# Shaping a nanobody against a BlaI/MecI/CopY family regulator

The starting design is a nanobody that sits against helices and loops of its target, a BlaI/MecI/CopY family transcriptional regulator from Bacillota, using all three CDRs and part of its framework. Every structure and binding outcome here is a computed prediction, with nothing measured in the laboratory.

Target sequence: MNHSIKRLPDGEFAILKIIWHLPNPTTSAQIMEKLGEDNHWKPQTLLTVLARLTEKGFLESVRKGRERQYTALISEEEYLEVETSDFLKRYSGHSMGGFVKTLFSSNSFSENELDELRNLLNQKE

Starting nanobody: QLQLVESGGGLVQAGGSMRLSCAASRNFDPFYMGWHRQAPGKQRELVAKILGDIIEYADSVKGRFTISRDNTKNTVYLQMNSLKVEDTAVYYCAAIPLDEGELYWGQGTQVTVSS

Predicted structure:
Amino acid sequence: MNHSIKRLPDGEFAILKIIWHLPNPTTSAQIMEKLGEDNHWKPQTLLTVLARLTEKGFLESVRKGRERQYTALISEEEYLEVETSDFLKRYSGHSMGGFVKTLFSSNSFSENELDELRNLLNQKE
Amino acid sequence: QLQLVESGGGLVQAGGSMRLSCAASRNFDPFYMGWHRQAPGKQRELVAKILGDIIEYADSVKGRFTISRDNTKNTVYLQMNSLKVEDTAVYYCAAIPLDEGELYWGQGTQVTVSS
């Protein structure tokens, strides 16, 4: 029960996700630009989140000229593998068949997405 | 706060072997432990990892490198055999303890493979 990892807050994960889809290294200005149209982020709030991500080991920050540059130290794929493995470990007390059945019964997926998932599962065994 | 300390790096001839160690400053229950490397001018890349009970390697090191863990000391090792010049990099240890969302890095240890 107490053996799961502590997840990033939603705001921190949202910013990290943006960084993964920007060229490395990136700046807070480039992140603000990517946040774009419905963006309610204040620059100071973004800087706070970037500092937290750096303190948590997900980013390296380096001052270069007038700006700080940020580089993700772990890839999106690697992060999602960690999160997925933690979820499956916590779910191990429940049926994996039950979990998969819930996915197929969920209103969160289209029929095309469910067919793709079925095909992937059949490829593996 | 968890500190990770790498050791075992240095200069080695191509074809040689080297073993890196990464020791934690305190006991913890690791969920993720891994080795990453950064060659000059390149991005840091995964080399080998232990995630729960699963061990995986980058394609470039499969069959040459072996990651292992001392089950009582929270220490991870990287045995590197048949070293190539392209293995030259700073090697970093990484860990995520259970019950933490923080990814800890060591300071890095230089591995230089000469021809």
């Amino acid at each position: 029960m107490n053996h799961s990892i502590k997840r990033l807050p939603d705001g921190e994960f949202a910013i990290l996700k943006i960084i993964w889809h920007l060229p490395n290294p990136t700046t807070s200005a480039q992140i603000m630009e990517k946040l774009g149209e419905d963006n309610h982020w204040k620059p100071q709030t973004l800087l706070t989140v970037l500092a937290r991500l750096t303190e948590k080991g997900f980013l390296e920050s380096v001052r270069k000229g007038r700006e700080r540059q940020y580089t993700a130290l772990i890839s999106e794929e690697e992060y999602l593998e960690v999160e997925t493995s933690d979820f499956l470990k916590r779910y191990s007390g429940h049926s994996m068949g039950g979990f998969v059945k819930t996915l197929f019964s969920s209103n969160s997926f289209s029929e095309n997405e469910l067919d793709e998932l079925r095909n992937l599962l059949n490829q593996k065994e | 706060q968890l500190q990770l300390v790498e050791s075992g790096g240095g200069l080695v001839q191509a074809g040689g072997s080297m073993r890196l160690s990464c020791a934690a400053s305190r006991n913890f229950d690791p969920f993720y432990m891994g080795w990453h490397r950064q060659a000059p001018g390149k991005q840091r890349e995964l080399v080998a990892k232990i995630l729960g009970d699963i061990i995986e390697y980058a394609d470039s090191v499969k069959g040459r490198f072996t990651i292992s863990r001392d089950n009582t000391k929270n220490t991870v090792y990287l045995q590197m055999n048949s070293l190539k010049v392209e293995d030259t990099a700073v090697y970093y240890c990484a860990a995520i303890p259970l019950d933490e969302g923080e990814l800890y890095w060591g300071q890095g240890t230089q591995v230089t493979v000469s021809s």

Residues are numbered sequentially along each chain, without an antibody numbering scheme.

CDR1 and CDR2 face an acidic helical stretch of the target, where Val82 lies among Glu78, Glu81, Ser85 and Asp86. The binder's Phe31, Tyr32 and Leu51 gather around that valine, joined by Ile96 of CDR3. Binder Tyr32 also hydrogen bonds to target Glu78, and binder Lys49 forms a salt bridge with target Glu81.

Binder residues 98 to 100 run along the target's N-terminal segment. Further on, the binder's Leu103 and Trp105 cover a patch formed by target Gly57, Phe58, Leu73 and Ile74.

Each candidate is built on the working design, meaning the best one so far, and is compared with it.

## The acidic helix and the Phe58 patch

The first candidate changes Leu51 to Ser in CDR2, where the leucine rests against target Glu81, Val82 and Ser85. Predicted affinity is far lower, and the edit is dropped. The nanobody can no longer be placed reliably, so there are no new contacts to read. Serine is probably too small and polar to replace the leucine's cover over the helix.

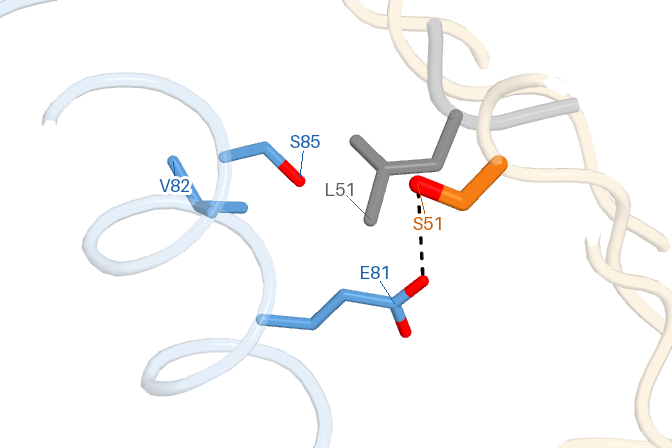
Binder Leu51 to Ser, with the old side chain in gray, the new one in orange, and target Glu81, Val82 and Ser85 in blue. Throughout, dashed lines are the polar contacts of just the one model drawn; the text counts only contacts that most of the models share.

Two CDR3 edits come together next, Gly101 to Arg and Leu103 to Trp. The glycine only grazes target Lys6 and Phe58, while the leucine lies on target Gly57, Phe58 and Ile74 and shares a backbone hydrogen bond with Lys56. The pair gives much lower predicted affinity, with no dependable binding arrangement. Either larger side chain could crowd the interface, but their effects cannot be separated.

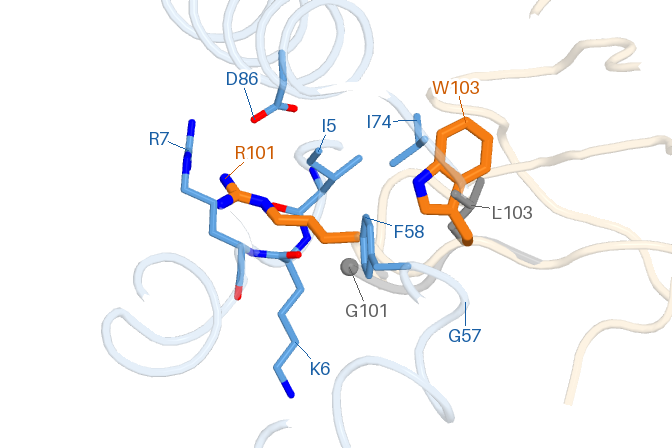
Binder Gly101 to Arg and Leu103 to Trp, overlaid on the working design's pose near target Lys6, Gly57, Phe58 and Ile74.

## CDR1 and the target's Asp86

In CDR1, Phe31 to Tyr adds a hydroxyl to a ring that touches target Ile5, Val82, Ser85, Asp86 and Lys89. Predicted affinity is higher, and this becomes the working design. The tyrosine keeps all those neighbors except Lys89 and hydrogen bonds to the backbone of Asp86, although binder Ile96 loses touch with target Val82. The gain plausibly comes from adding a polar anchor while preserving most of the ring's packing.

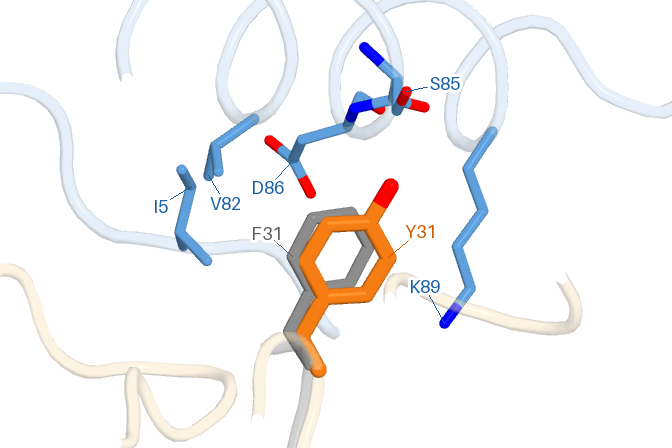
Binder Phe31 to Tyr among target Ile5, Val82, Ser85, Asp86 and Lys89.

The next candidate combines Tyr31 to Arg with Glu102 to Val. The tyrosine holds the contacts just described, and the glutamate leans on target Lys56. Predicted affinity rises again, and both edits are carried forward. Arg31 forms a salt bridge with target Asp86, hydrogen bonds to the backbone of Lys6 and touches Val82, while Val102 stays against target Lys56. Nearby, binder residues 98 and 99 give up contacts with target His3 and Ser4, and Leu98 meets target Ile5. Both edits make the binder less negative, which may suit this acidic site, but neither can be credited alone.

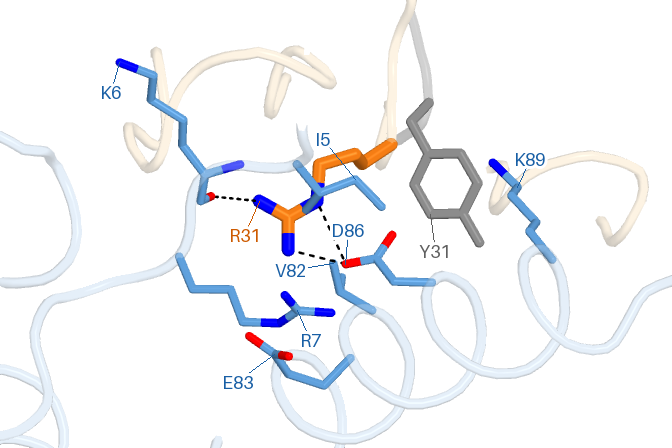
Binder Tyr31 to Arg, with target residues including Lys6, Val82 and Asp86.

Pro30 to Tyr is then paired with Arg31 to Leu. The proline just brushes target Lys89, and the arginine links target Asp86, Val82 and Lys6. This candidate has lower predicted affinity and is set aside. Tyr30 gains no real contact, while Leu31 lies against target Ile5, Val82, Ser85 and Asp86 without the arginine's polar bonds. The cost could come from those lost bonds or from removing a proline that stiffens the loop.

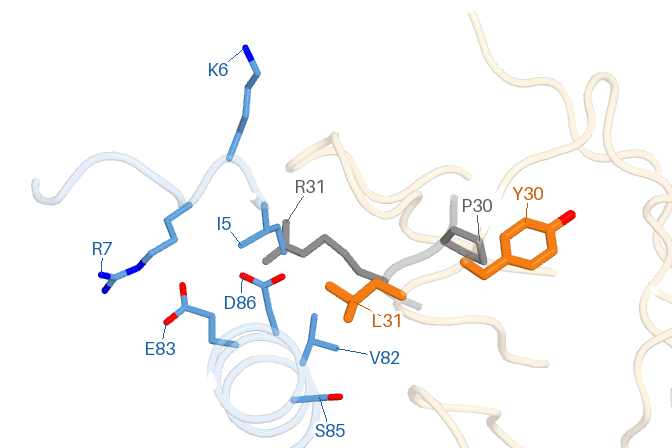
Binder Pro30 to Tyr and Arg31 to Leu near target Ile5, Val82, Ser85 and Asp86.

## The base and middle of CDR3

Ile96 to Gly removes a side chain that, in the working design, touches target Val82. Predicted affinity falls sharply. The glycine makes no lasting contact, and the nanobody adopts a different pose. The loss of nonpolar bulk, perhaps along with glycine's flexibility, probably unsettles the base of CDR3.

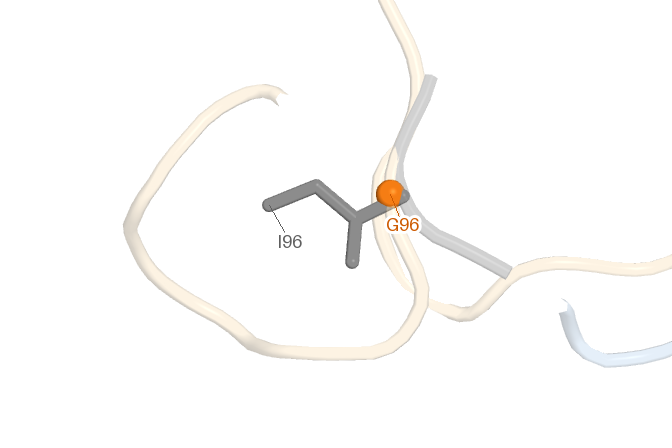
Binder Ile96 to Gly in overlay, with no target residue near enough to be drawn.

Glu100 to Asp shortens a side chain that only skims target Lys6. Predicted affinity is essentially unchanged, so the glutamate stays. The aspartate is just as peripheral and carries the same charge, which may explain the tie. A hydrogen bond from binder His36 to target Glu78 disappears without evident cost.

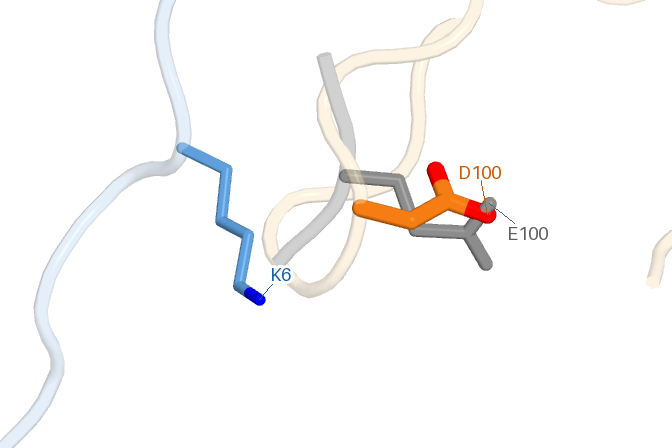
Binder Glu100 to Asp beside target Lys6.

Ile96 to Trp puts a large aromatic ring in place of the side chain touching target Val82. The result is higher predicted affinity, and Trp96 joins the working design. It keeps that contact and also reaches target Phe58, Ile74 and Tyr79. In the binder's framework, Gln43 and Arg44 settle against target Asn24 and Leu73, while in CDR1 Arg31 loses its hydrogen bond to target Lys6. The indole appears to fill a hydrophobic hollow that isoleucine only borders.

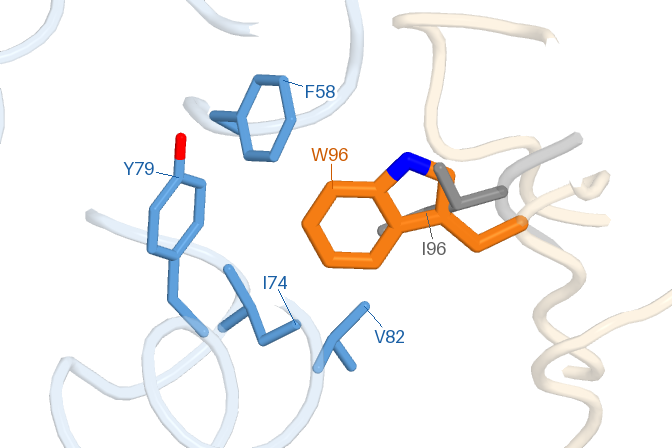
Binder Ile96 to Trp among target Phe58, Ile74, Tyr79 and Val82.

## Around the target's Val82

Arg31 to Asp comes together with Asp99 to Ile. The arginine touches target Val82 and pairs with Asp86, whereas binder Asp99 hardly meets target Ser4 and Lys6. Predicted affinity holds about level, and neither edit is kept. Asp31 finds a different salt bridge, with target Lys89, and Ile99 remains at the margin. Binder Leu98 gains contact with target Val82 and a backbone hydrogen bond to Lys6. With both an acid and a base available, this edge of the target may accommodate either charge, though the two edits could also offset each other.

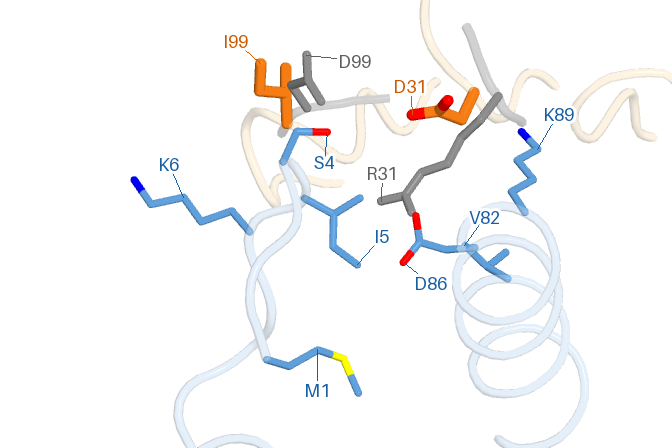
Binder Arg31 to Asp and Asp99 to Ile near target Ser4, Lys6, Asp86 and Lys89.

Tyr32 to His alters a residue that lies against target Glu78 and Val82 and hydrogen bonds to the glutamate. Predicted affinity is lower. Histidine retains the hydrogen bond and the valine contact but no longer packs against Glu78. This suggests that the larger ring contributes something beyond positioning a hydrogen bond donor.

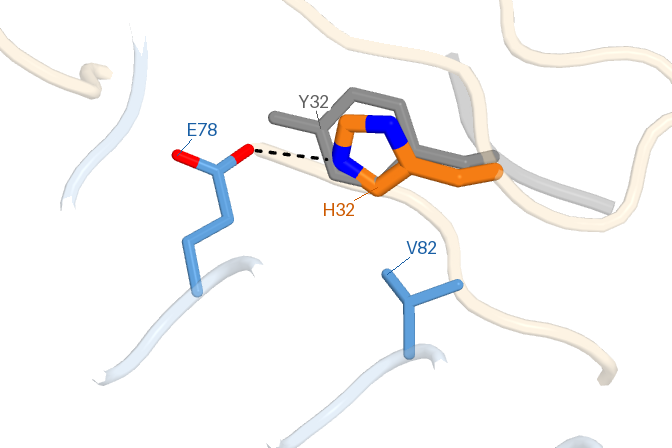
Binder Tyr32 to His with target Glu78 and Val82.

With Trp96 to Arg, a long charged side chain replaces the ring set among target Phe58, Ile74, Tyr79 and Val82. A large drop in predicted affinity follows. Arginine still touches Tyr79 and Val82 and adds a salt bridge with target Glu83, but it leaves Phe58 and Ile74. Contacts gained by binder Arg31 and Trp105 do not make up the difference. Even on an acidic target, a salt bridge seems a poor trade for filling a nonpolar hollow.

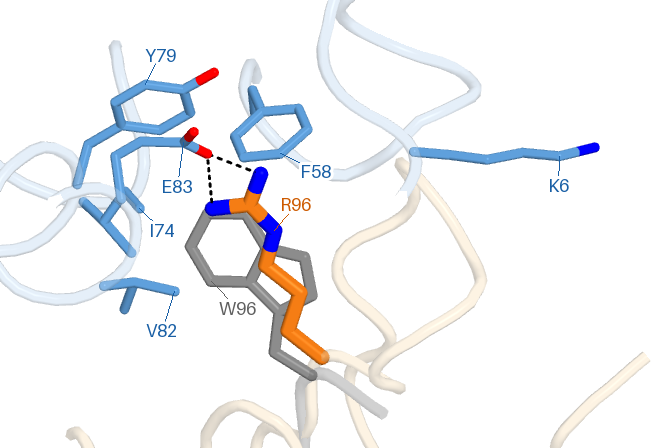
Binder Trp96 to Arg near target Phe58, Ile74, Tyr79, Val82 and Glu83.

Another candidate joins Tyr32 to Ala with Trp96 to Ile. Both rings touch target Val82, with the tyrosine also holding Glu78 and the tryptophan occupying the hollow. Predicted affinity is much lower, and the nanobody shifts on the target. Ile96 now meets target Glu81, which Ala32 scarcely reaches, and binder Arg31 stops packing against target Asp86. Shrinking both rings likely removes much of what seats the binder on the helix.

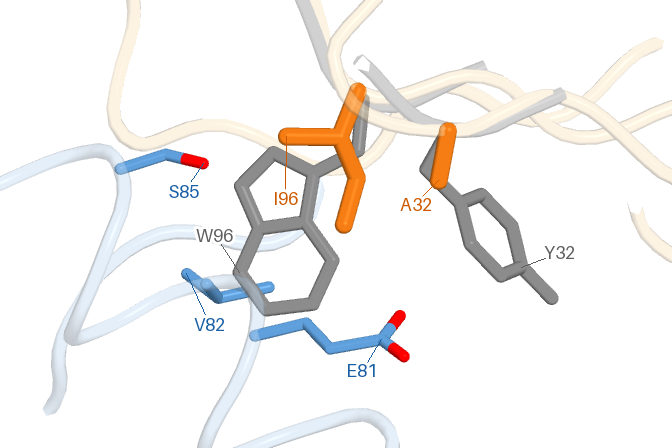
Binder Tyr32 to Ala and Trp96 to Ile in overlay, with target Glu81, Val82 and Ser85.

Arg31 to Val, made alone, replaces the residue that touches target Val82 and forms the salt bridge with Asp86. There is no appreciable change in predicted affinity, and the arginine stays. Valine keeps only the Val82 contact, while binder Leu98 picks up target Ser4. The salt bridge therefore looks dispensable, at least with Trp96 present, which is a reason for caution in crediting it with the earlier gain.

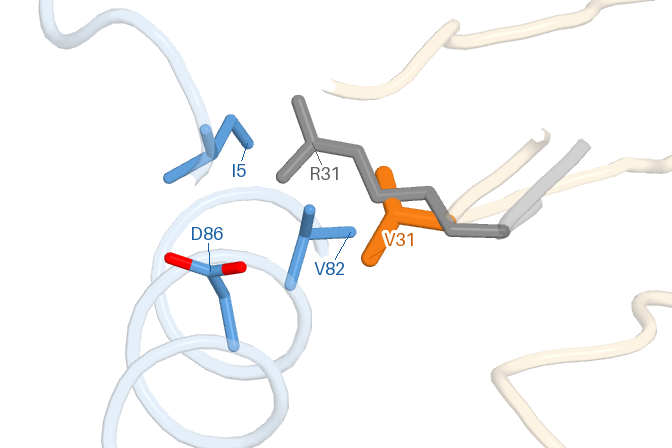
Binder Arg31 to Val with target Ile5, Val82 and Asp86.

## CDR3 along the target's N-terminus and Lys56

Asp99 to Asn removes a charge from a residue in only faint contact with target Ser4 and Lys6. Predicted affinity stays about the same, and the edit is not adopted. The asparagine does rest against Ser4, but a small contact at the rim apparently adds little.

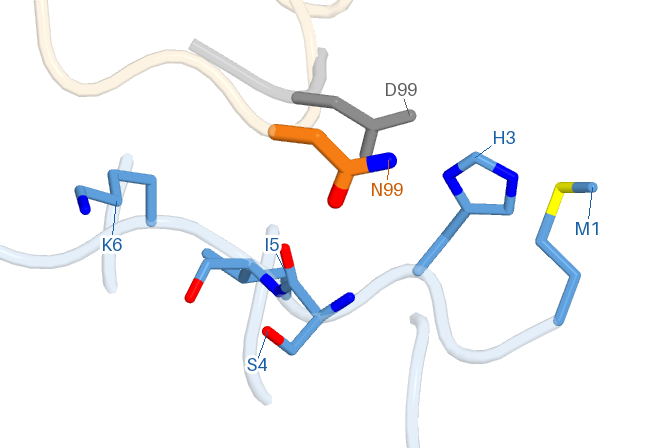
Binder Asp99 to Asn beside target His3, Ser4, Ile5 and Lys6.

Val102 to Ile adds a carbon to the side chain lying on target Lys56. The two designs are comparable in predicted affinity, so valine remains. Isoleucine touches the same lysine and finds no new partner, suggesting that the extra bulk has nothing to fill.

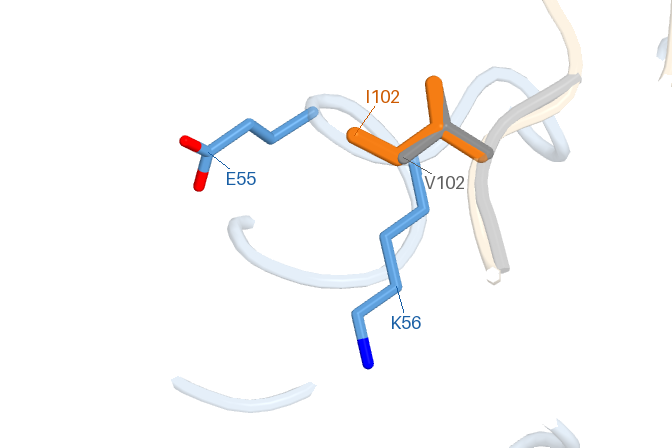
Binder Val102 to Ile with target Glu55 and Lys56.

Next door, Leu103 to Ser changes the residue that covers target Gly57, Phe58 and Ile74 and bonds to the backbone of Lys56. Predicted affinity drops steeply, and no trustworthy pose emerges. Serine could in principle make the same backbone bond, so the missing hydrophobic side chain is the likelier cause.

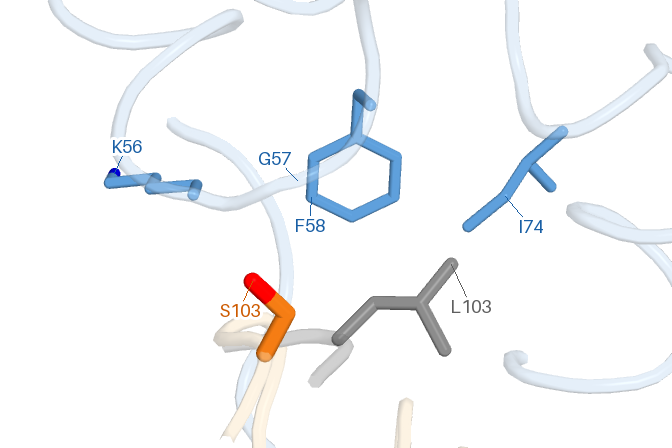
Binder Leu103 to Ser with target Lys56, Gly57, Phe58 and Ile74.

Glu100 to Asp returns, now in a design carrying Trp96, with the glutamate still at the fringe of target Lys6. Once more predicted affinity hardly moves, and the working design stands. The aspartate also just grazes the lysine, so the length of this acidic side chain seems unimportant in either setting.

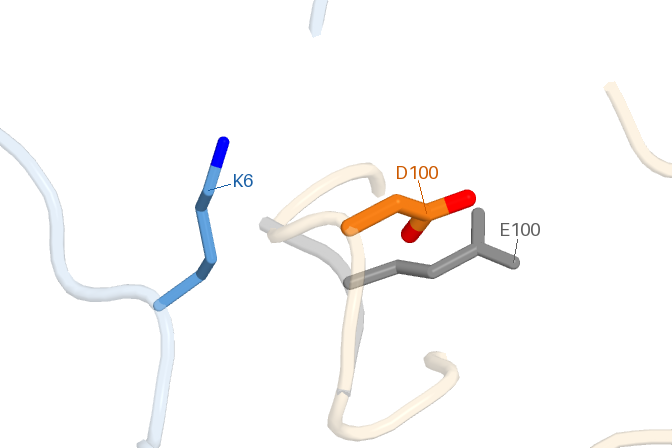
Binder Glu100 to Asp, shown with target Lys6.

## The helix face and its flanks

Leu51 to Glu and Val102 to Glu place acids at two separate sites. The leucine covers target Glu81, Val82 and Ser85, and the valine touches target Lys56. Together the edits lower predicted affinity. Glu51 touches target Val82 and hydrogen bonds to Ser85, while Glu102 lies on target Lys56 without a salt bridge. Binder Tyr32 loses its hold on target Glu78, and Trp96 parts from target Ile74. Repulsion from the acidic helix is a reasonable explanation, though the share of each edit is unknown.

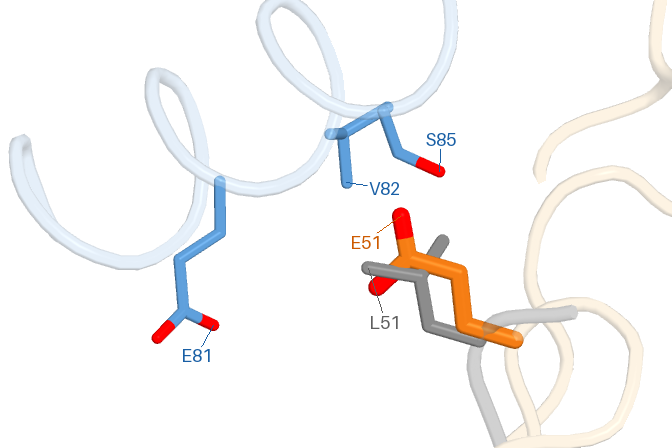
Binder Leu51 to Glu facing target Glu81, Val82 and Ser85.

Arg31 to Phe is combined with Trp96 to Val. The arginine contacts target Val82 and Asp86, and the tryptophan spans target Phe58, Ile74, Tyr79 and Val82. Predicted affinity is far lower, and the placement is too uncertain to show new contacts. Valine probably leaves the hollow unfilled, in line with the other edits at position 96, but the phenylalanine may contribute too.

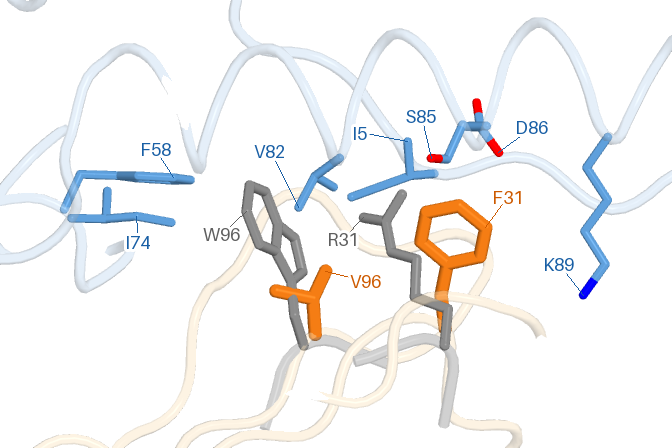
Binder Arg31 to Phe and Trp96 to Val near target Phe58, Ile74, Val82 and Asp86.

## The whole interface

The best design overall differs from the start by Phe31 to Arg, Ile96 to Trp and Glu102 to Val. Its predicted affinity is far higher than the starting design's, and its interface is modelled with moderate confidence.

Final nanobody: QLQLVESGGGLVQAGGSMRLSCAASRNFDPRYMGWHRQAPGKQRELVAKILGDIIEYADSVKGRFTISRDNTKNTVYLQMNSLKVEDTAVYYCAAWPLDEGVLYWGQGTQVTVSS

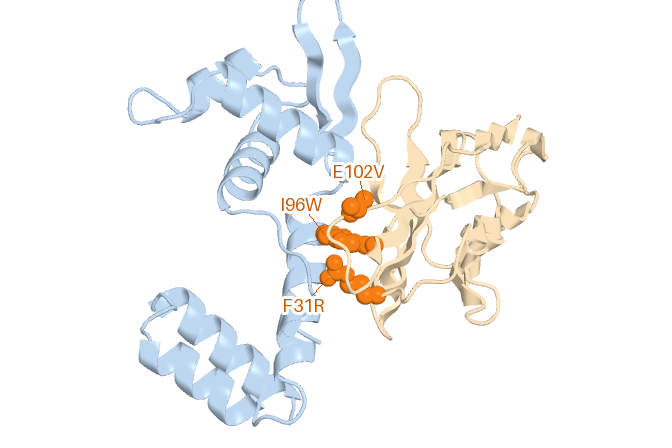
The final complex, with the target in pale blue, the binder in pale orange and the side chains that differ from the start as orange spheres.

The predictions favor a binder that covers the target's nonpolar surface from Phe58 and Ile74 across to Val82. At binder position 96 they favor a large aromatic side chain, with tryptophan the best of those tried. Around it they favor leucine at 51 against the helix, leucine at 103 over the target's Phe58 patch, and tyrosine at 32, which both packs against and hydrogen bonds to target Glu78. Binder Lys49 and Trp105 also make contacts, but no candidate tests them.

The rim allows more freedom. Binder position 31 does about as well with valine as with arginine, position 102 accepts valine or isoleucine, and conservative edits at 99 and 100 make little predicted difference.

The predictions argue against small or polar replacements at binder positions 51, 96 and 103, a smaller side chain at 32, and a charge in the hydrophobic hollow. On the weaker evidence of paired edits, they also disfavor extra bulk at 101 and 103 together, and added acids at 51 and 102.